A cysteine is the most distinctive residue of this site, sitting in a loop between a glycine and a leucine. The target was a Bacteroidota peptide deformylase, the enzyme that removes the formyl group from newly made proteins.

Target sequence: MWRVLFLIISLPALAQFPKLSHGFNEQEKALILSGDTTKMMRITQTTDPDDLQILSAISQDISPDDPLLPLLAKRMHLAVKQAGGVGIAAPQVGVNRNAIWVQRFDKPGQPFEFYINPKITWKSELLQLGAEGCLSIPDTRDNVVRSYAIQLSYSQLNGAHHTEVIEGFTAVIFQHEIDHLYGILFPQRVDEQNTQEFKKSEEKGKVLLYNKQNNKRL

Starting minibinder: MSEREIEFNEFLNEQINLFFGQLSKGTAESEEEVKEMAEEIVEEMKANGFSDEEIEEFKKLVKRLENIKI

Modelled complex:
Amino acid sequence: MWRVLFLIISLPALAQFPKLSHGFNEQEKALILSGDTTKMMRITQTTDPDDLQILSAISQDISPDDPLLPLLAKRMHLAVKQAGGVGIAAPQVGVNRNAIWVQRFDKPGQPFEFYINPKITWKSELLQLGAEGCLSIPDTRDNVVRSYAIQLSYSQLNGAHHTEVIEGFTAVIFQHEIDHLYGILFPQRVDEQNTQEFKKSEEKGKVLLYNKQNNKRL
Amino acid sequence: MSEREIEFNEFLNEQINLFFGQLSKGTAESEEEVKEMAEEIVEEMKANGFSDEEIEEFKKLVKRLENIKI
Repeated sequence: MWRVLFLIISLPALAQFPKLSHGFNEQEKALILSGDTTKMMRITQTTDPDDLQILSAISQDISPDDPLLPLLAKRMHLAVKQAGGVGIAAPQVGVNRNAIWVQRFDKPGQPFEFYINPKITWKSELLQLGAEGCLSIPDTRDNVVRSYAIQLSYSQLNGAHHTEVIEGFTAVIFQHEIDHLYGILFPQRVDEQNTQEFKKSEEKGKVLLYNKQNNKRL
Repeated sequence: MSEREIEFNEFLNEQINLFFGQLSKGTAESEEEVKEMAEEIVEEMKANGFSDEEIEEFKKLVKRLENIKI
């Protein structure tokens, strides 16, 4: 009797996962198709309650070969360039999908690159402190503790999959943009860090930190 | 990519990380210190044969970092 109930309960939960990870829904398609490759998308703002709901939601994976991704990517790119930002996540243009632009300051020419389904697979215990602002949060800056180095896994529009270690300021950008994919805004990270104690380490003018309570991996 | 281009990119990346960390002090004095540091670096760049284009790229970078939005 009870063994049959456990099997039934397990199947519905598994079936919902594939639907969320593959294609854009009709609302997302309408938003992405509301303009062509010459039109930026509007940047969502925390001062708008509907935008805040989008910015607070958990985003879902998208198939890297989805035919609308190139248009989304281009329209996001126009938005971040117009706003003078160094990164942008799809929730900031109203789309709850795991896609971001990051300016790679660690590469020659500091190019913008598009990342699909980016995931942080490891974080250093070494931390860094730096000032952050957000395109979606008007007139707000604060000092945020971030991991100094991360291991990142992602796909690109060309179908390639990569894993790499990123450190310093570029790692801050990735952590900030990936937080958007979990509905996390940087003031929430500031609130979190204010409940923690740090050991300060200073090297070549950089403010490096360790969490006193952290003695485990990541 | 030339050896010069690699050197310049490594220089810029070092300055980005330095200024990002310095701005974290979050005081009027630290902002003035960042401006003074940037001016000293420009003078060192001139003394070490950096081009006007490289110096202007550095100045633009510092200005973006002062008002960074991620």

Every structure and binding outcome here was computed, not measured. Residues numbered up to 70 below are the binder's, and all higher numbers are the target's. At the start, binder helix 1 lay across target F105, G130 and F169, helix 3 also met those phenylalanines, and the C-terminal loop reached into a pocket lined by V86, I173 and H176.

## Step 1: M1→I/F20→K

With M1→I/F20→K, the binder was predicted to underperform the starting design, which was kept. M1 had touched target P108, and F20 had rested on G130, F169 and V172. The variant could not be placed reliably, possibly because lysine brought a charge onto a nonpolar patch.

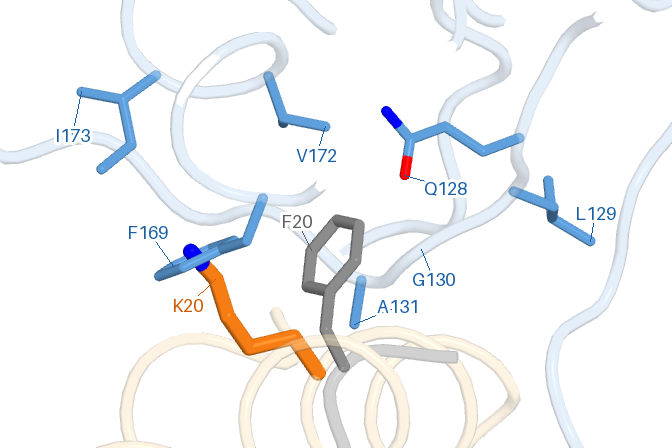
F20→K overlaid on the earlier pose, with the old side chain gray, the new one orange and target residues, including G130, F169 and V172, blue. Here and below, any dashes link polar atoms that lie close in one sampled model; a bond that most other predictions lack is treated as absent in the text.

## Step 2: I68→A/I70→M

The I68→A/I70→M variant's predicted affinity increased greatly, and both mutations were carried forward. In the terminal loop, A68 traded isoleucine's contact with target F169 for V86 and a backbone hydrogen bond to R141. M70 stayed in the pocket, adding G87 and backbone bonds to Q92 and L135. Flexible, unbranched methionine may have seated the tail better, though the smaller residue at 68 could share the credit.

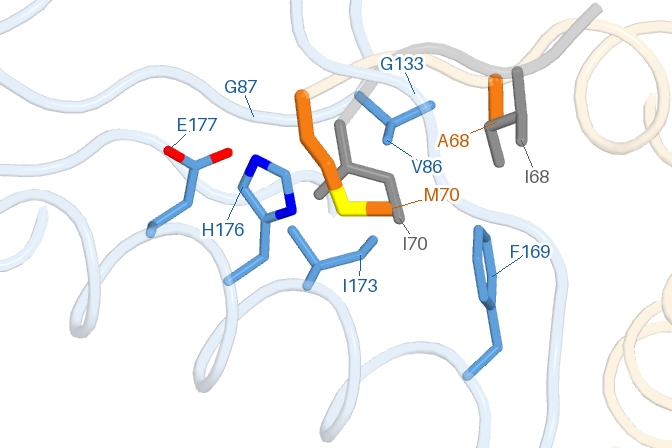
I70→M and I68→A among target V86, G87, F169, I173 and H176.

## Step 3: E14→L/K69→H

Modelled binding after E14→L/K69→H was reduced, so neither was kept. Position 14 in helix 1 had no lasting target contact either way. H69 preserved the tail's backbone bond to target V86 but lost C134, perhaps because a ring follows that loop less well than lysine's chain.

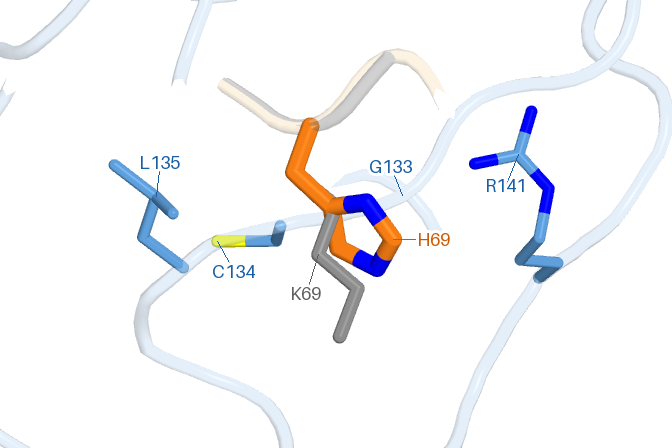
K69→H beside target G133, C134 and L135.

## Step 4: F20→K/K69→M

F20→K/K69→M was predicted to fall far short of the best design so far and was dropped. No dependable pose emerged, leaving the fate of the contacts around target F169 and C134 unknown. Lysine at 20 was again the suspect, though it was not tested alone.

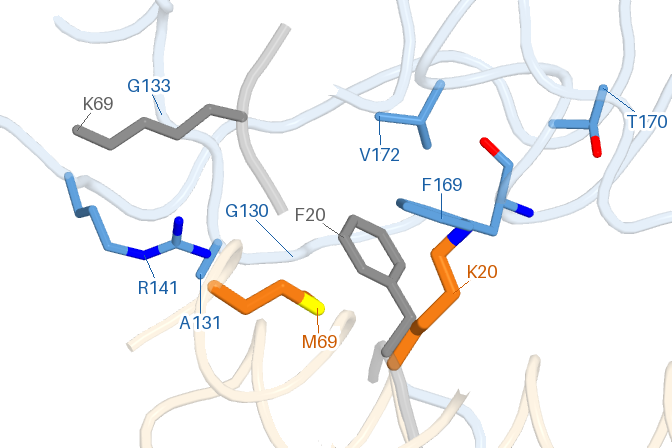
K69→M and F20→K overlaid on the earlier pose, near target G133, R141 and F169.

## Step 5: G21→L/S24→G

The computed affinity of G21→L/S24→G increased, making it the best design so far. G21 in helix 1 had only grazed the target, whereas leucine settled against Q128, K206 and L208, plausibly filling an empty space. G24 gave up serine's packing against L129 and G130 but held the backbone bond to N143.

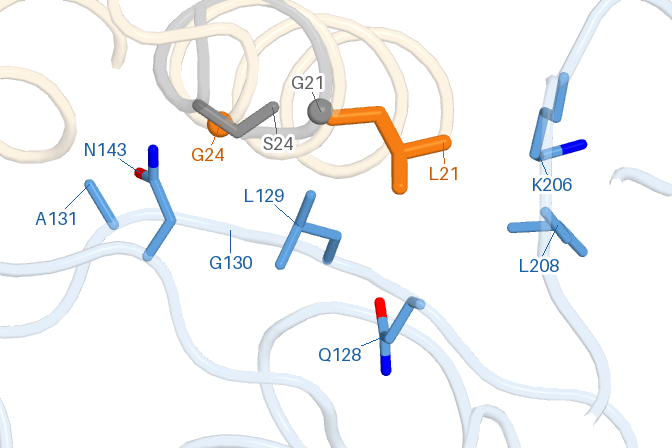
S24→G and G21→L with target Q128, N143, K206 and L208.

## Step 6: L18→M/L21→F/L61→Y

Predicted binding after L18→M/L21→F/L61→Y was sharply reduced, and the leucines stayed. M18 lost target K206, and F21 exchanged leucine's partners for V207, suggesting the ring did not fit there. In helix 3, Y61 added a hydrogen bond to Q110 without rescuing the variant.

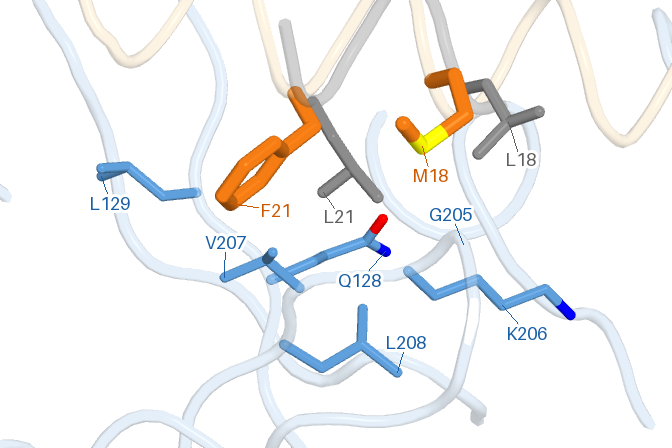
L21→F and L18→M near target G205, K206, V207 and L208.

## Step 7: F20→H/L61→V

With F20→H/L61→V, the binder was predicted to perform like the best design so far, which remained in place. H20 covered target G130, F169 and V172 as phenylalanine had, and V61 still reached F105 and Q110. A more polar ring at 20 was apparently tolerated.

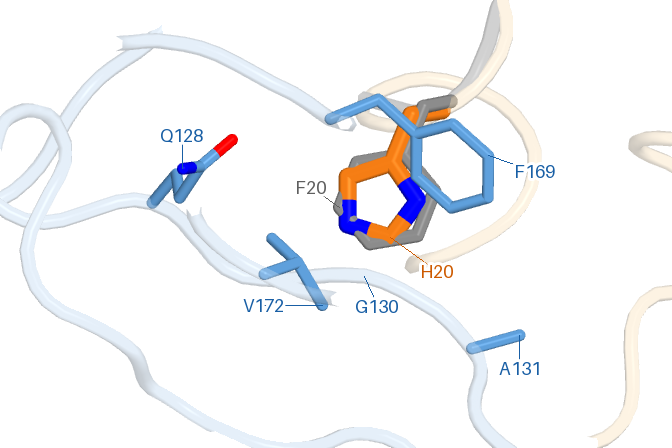
F20→H against target G130, F169 and V172.

## Step 8: L18→Q/A68→E/M70→F

The L18→Q/A68→E/M70→F variant's expected affinity decreased steeply, and it was discarded. Q18 slipped away from target K206, while E68 gained F169 and a salt bridge to R141. F70 picked up E132 and V172 but lost G87, and neighbouring K69 left G133. The bulkier tail may have sat less comfortably despite its new contacts.

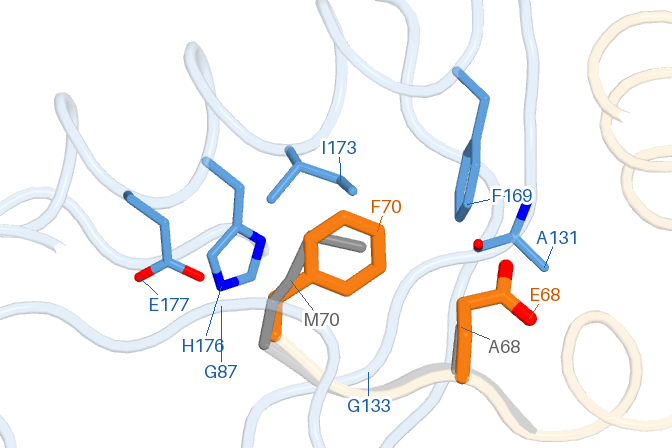
M70→F and A68→E near target G87, G133, F169 and H176.

## Step 9: F20→H/L23→Q/R64→K

Computed binding after F20→H/L23→Q/R64→K improved, and all three were carried forward. H20 kept the ring's contacts, and Q23 leaned on target A131, which leucine had only brushed. In helix 3, K64 retained the hydrogen bond to Q103 and swapped one to G85 for packing against V86. Binder E66 also gained a backbone bond to R141, and M70 reached F169. Since H20 had appeared in a neutral variant, Q23 or K64 seems the likelier cause.

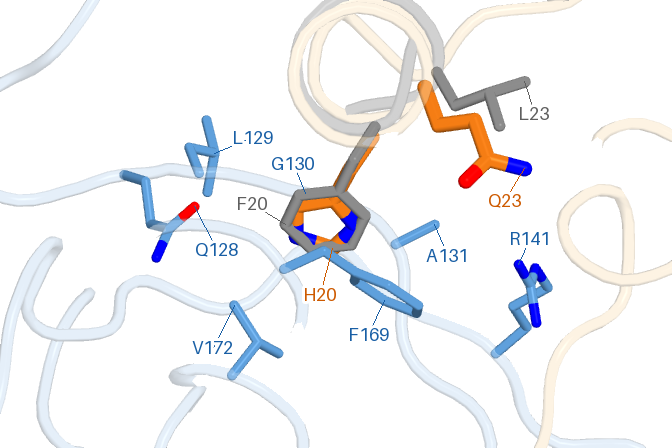
F20→H and L23→Q with target G130, A131 and F169.

## Step 10: G24→D/K69→R

G24→D/K69→R was predicted to underperform the best design so far and was set aside. D24 lost the backbone bond to target N143, while R69 bonded to the A83 backbone but left C134. A salt bridge between binder E14 and target K206 also disappeared, as did the Q23 and E66 contacts, suggesting a disturbance beyond the mutated sites.

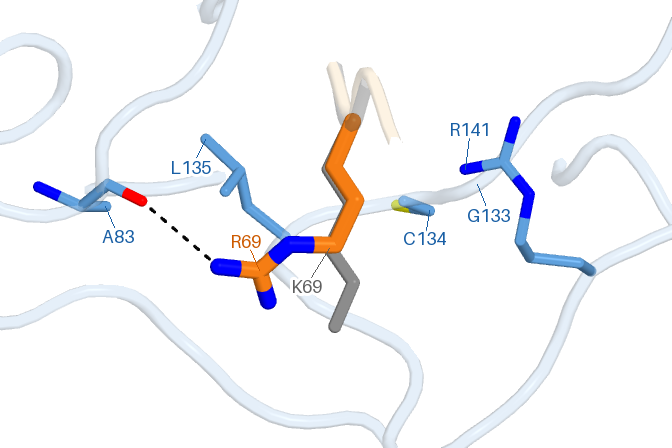
K69→R near target A83, C134 and L135.

## Step 11: R4→L/N13→H

The R4→L/N13→H variant's modelled affinity decreased greatly, so it was dropped. Position 4 made no stable target contact before or after. Further along helix 1, N13 had rested on target D106, which histidine failed to hold. The whole binder shifted and lost contacts through E14, Q23 and L65, so the compact asparagine may help position the helix.

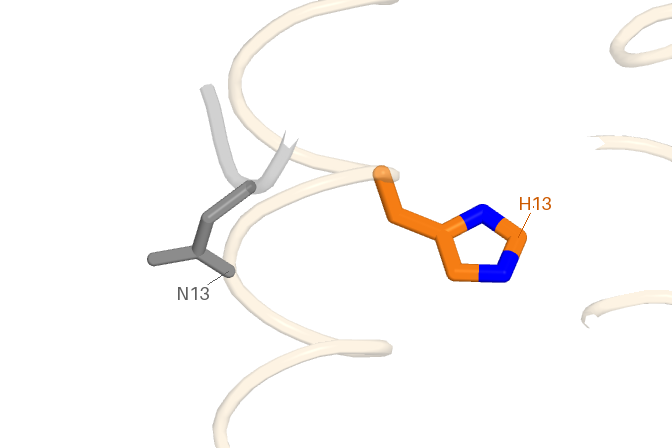
N13→H, with the old binder overlaid on the new pose and no target residue near enough to draw.

## Step 12: N9→S/L21→Y/M70→L

Predicted binding after N9→S/L21→Y/M70→L was much weaker, and none was retained. S9 still touched target P108. Y21, like phenylalanine earlier, abandoned Q128, K206 and L208 for V207. Branched L70 gained E132 and V172 but lost G87, F169 and the backbone bonds to Q92 and L135. Either of these last two mutations could explain the drop.

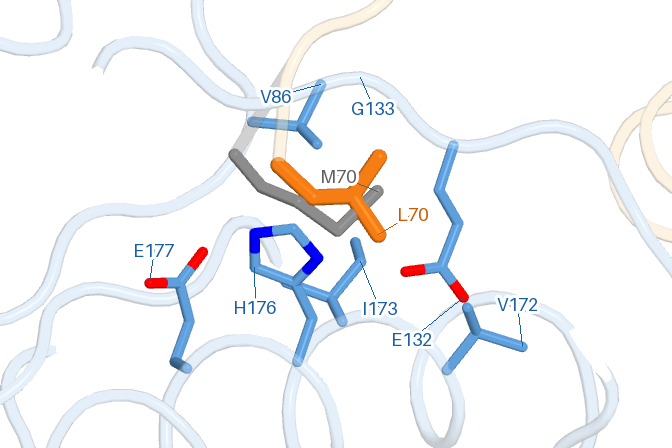
M70→L among target V86, E132, I173 and H176.

## Step 13: L65→V/A68→S/K69→W

With L65→V/A68→S/K69→W, the binder was predicted to trail the best design so far and was not kept. The shorter V65 in helix 3 no longer reached target F105. S68 gained F169 while M70 lost it, and W69 added R141 to lysine's contacts. The lost packing may have outweighed those additions.

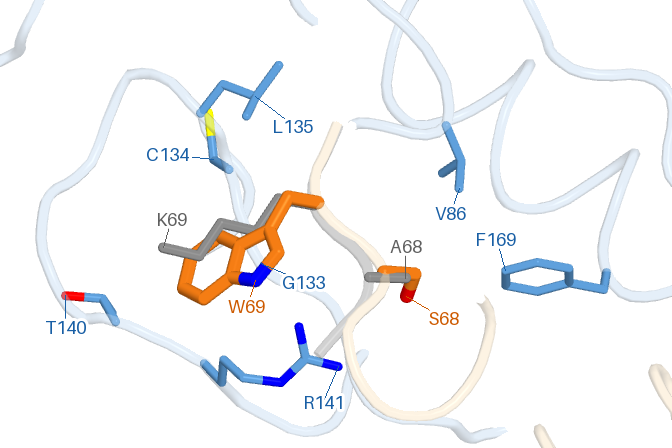
K69→W and A68→S beside target V86, C134, R141 and F169.

## Step 14: M1→Q/G24→S/K25→M

The computed affinity of M1→Q/G24→S/K25→M fell sharply, and the variant was discarded. Q1 stayed on target P108, and M25 lost only a glancing contact. S24 packed against L129 and G130 and bonded to the L129 backbone instead of N143, while binder E14 and Q23 lost their partners. A side chain at 24 may have nudged helix 1 out of place.

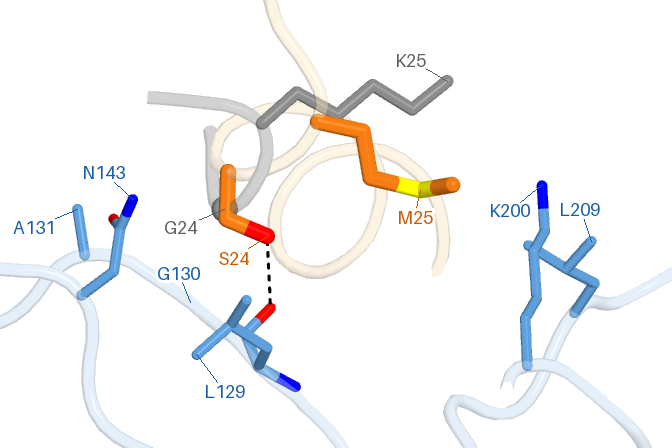
G24→S and K25→M near target L129, G130 and N143.

## Step 15: H20→Y/E66→K/A68→S

Expected binding after H20→Y/E66→K/A68→S was reduced, so none carried over. Y20 added a hydrogen bond to the target's G130 backbone, and K66 and S68 kept their backbone bonds to R141. However, binder Q23, L65 and M70 all lost packing. The larger ring, or a positive charge near R141, might be responsible.

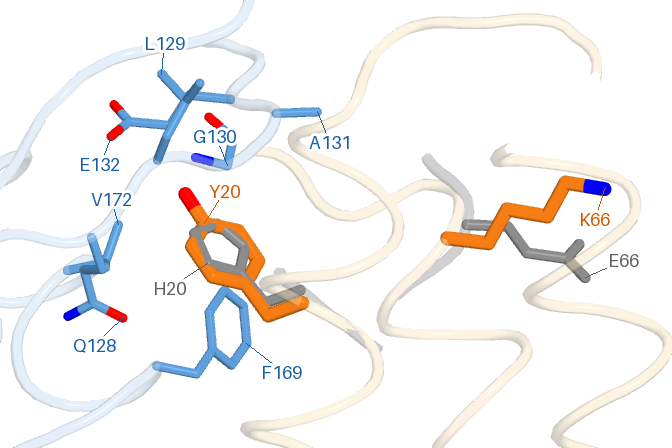
H20→Y and E66→K with target G130, A131 and F169.

## Step 16: H20→Y/M70→F

H20→Y/M70→F was predicted to underperform the best design so far and was dropped. Y20 bonded to the backbones of target G130 and A131, but Q23 lost A131. F70 again traded G87 for E132 and V172, and K69 left C134. Each larger ring seemed to gain contacts at a neighbour's expense.

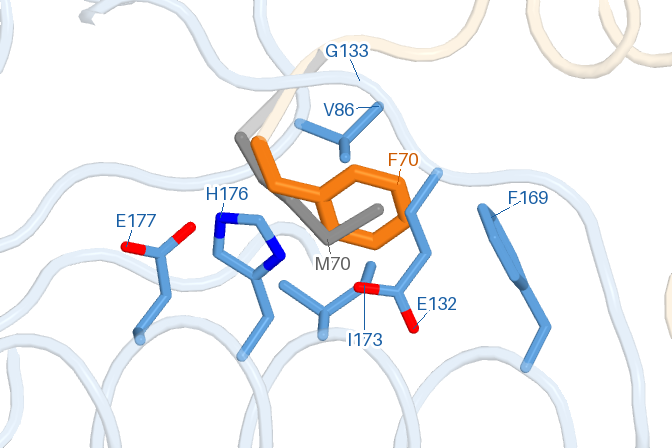
M70→F among target V86, E132, F169 and H176.

## Step 17: L65→V/K69→F

The L65→V/K69→F variant's predicted affinity decreased, and it was set aside. V65 again lost target F105, while F69 kept lysine's partners. The tail rearranged, with A68 moving from V86 to G133 and F169, and M70 from F169 to E132. As in step 13, valine may have been too short.

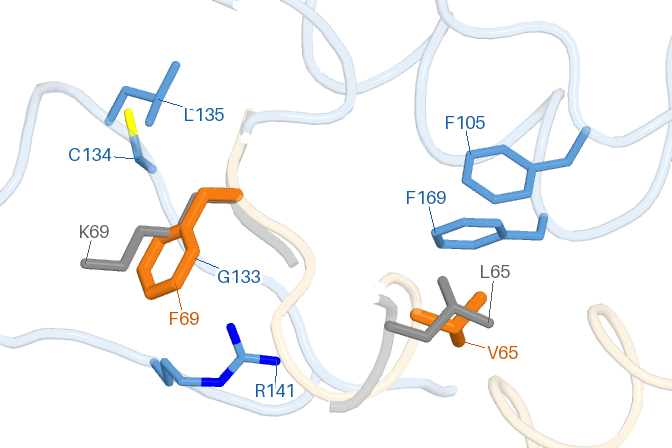
K69→F and L65→V near target F105, C134 and F169.

## Step 18: E57→H/L65→F

Modelled binding after E57→H/L65→F was essentially unchanged, so neither was adopted. In helix 3, H57 turned a marginal contact with target Q110 into a hydrogen bond, while F65 kept F169 and lost F105. Binder N9 also bonded to Q110 and K64 reached G84, so gains and losses may have cancelled.

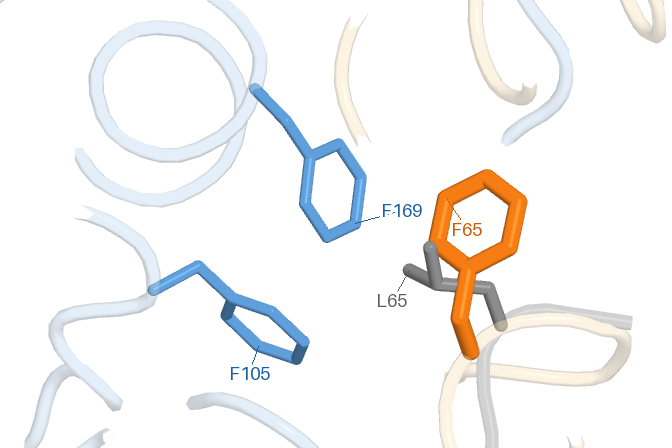
L65→F with target F105 and F169.

## What this target wants

The best design overall came from step 9 and was predicted to bind far better than the start, with a confidently modelled interface. It carried F20→H/G21→L/L23→Q/S24→G/R64→K/I68→A/I70→M.

Final sequence: MSEREIEFNEFLNEQINLFHLQQGKGTAESEEEVKEMAEEIVEEMKANGFSDEEIEEFKKLVKKLENAKM

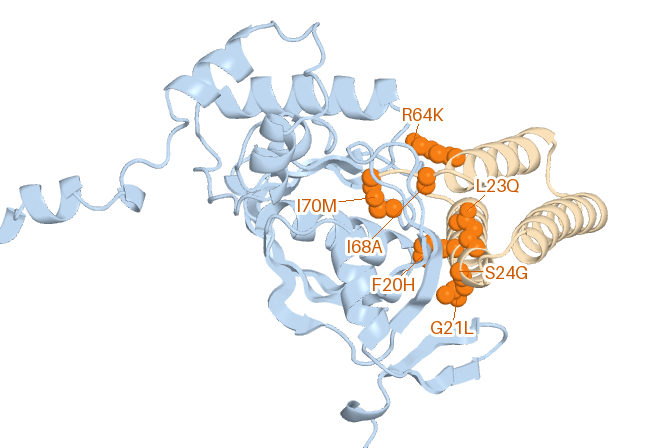
The final complex, with the target pale blue, the binder pale orange and side chains that differ from the start as orange spheres.

Mutations always came in groups, so individual preferences are inferences. The predictions favor a tail with small A68, flexible K69 and unbranched M70, which fills the pocket at target V86, G87, I173 and H176 while the tail's backbone supplies hydrogen bonds.

On helix 1, they favor compact N13, histidine or phenylalanine at 20 against target F169, leucine at 21 against Q128, K206 and L208, glutamine at 23 and glycine at 24. On helix 3, they favor K64 beside target Q103 and a sizeable hydrophobic residue at 65.

They argue against lysine or tyrosine at 20, aromatics at 21, valine at 65, replacing K69, and branched or aromatic residues at 70. An extra hydrogen bond or salt bridge did not improve predicted binding when it came with lost packing elsewhere.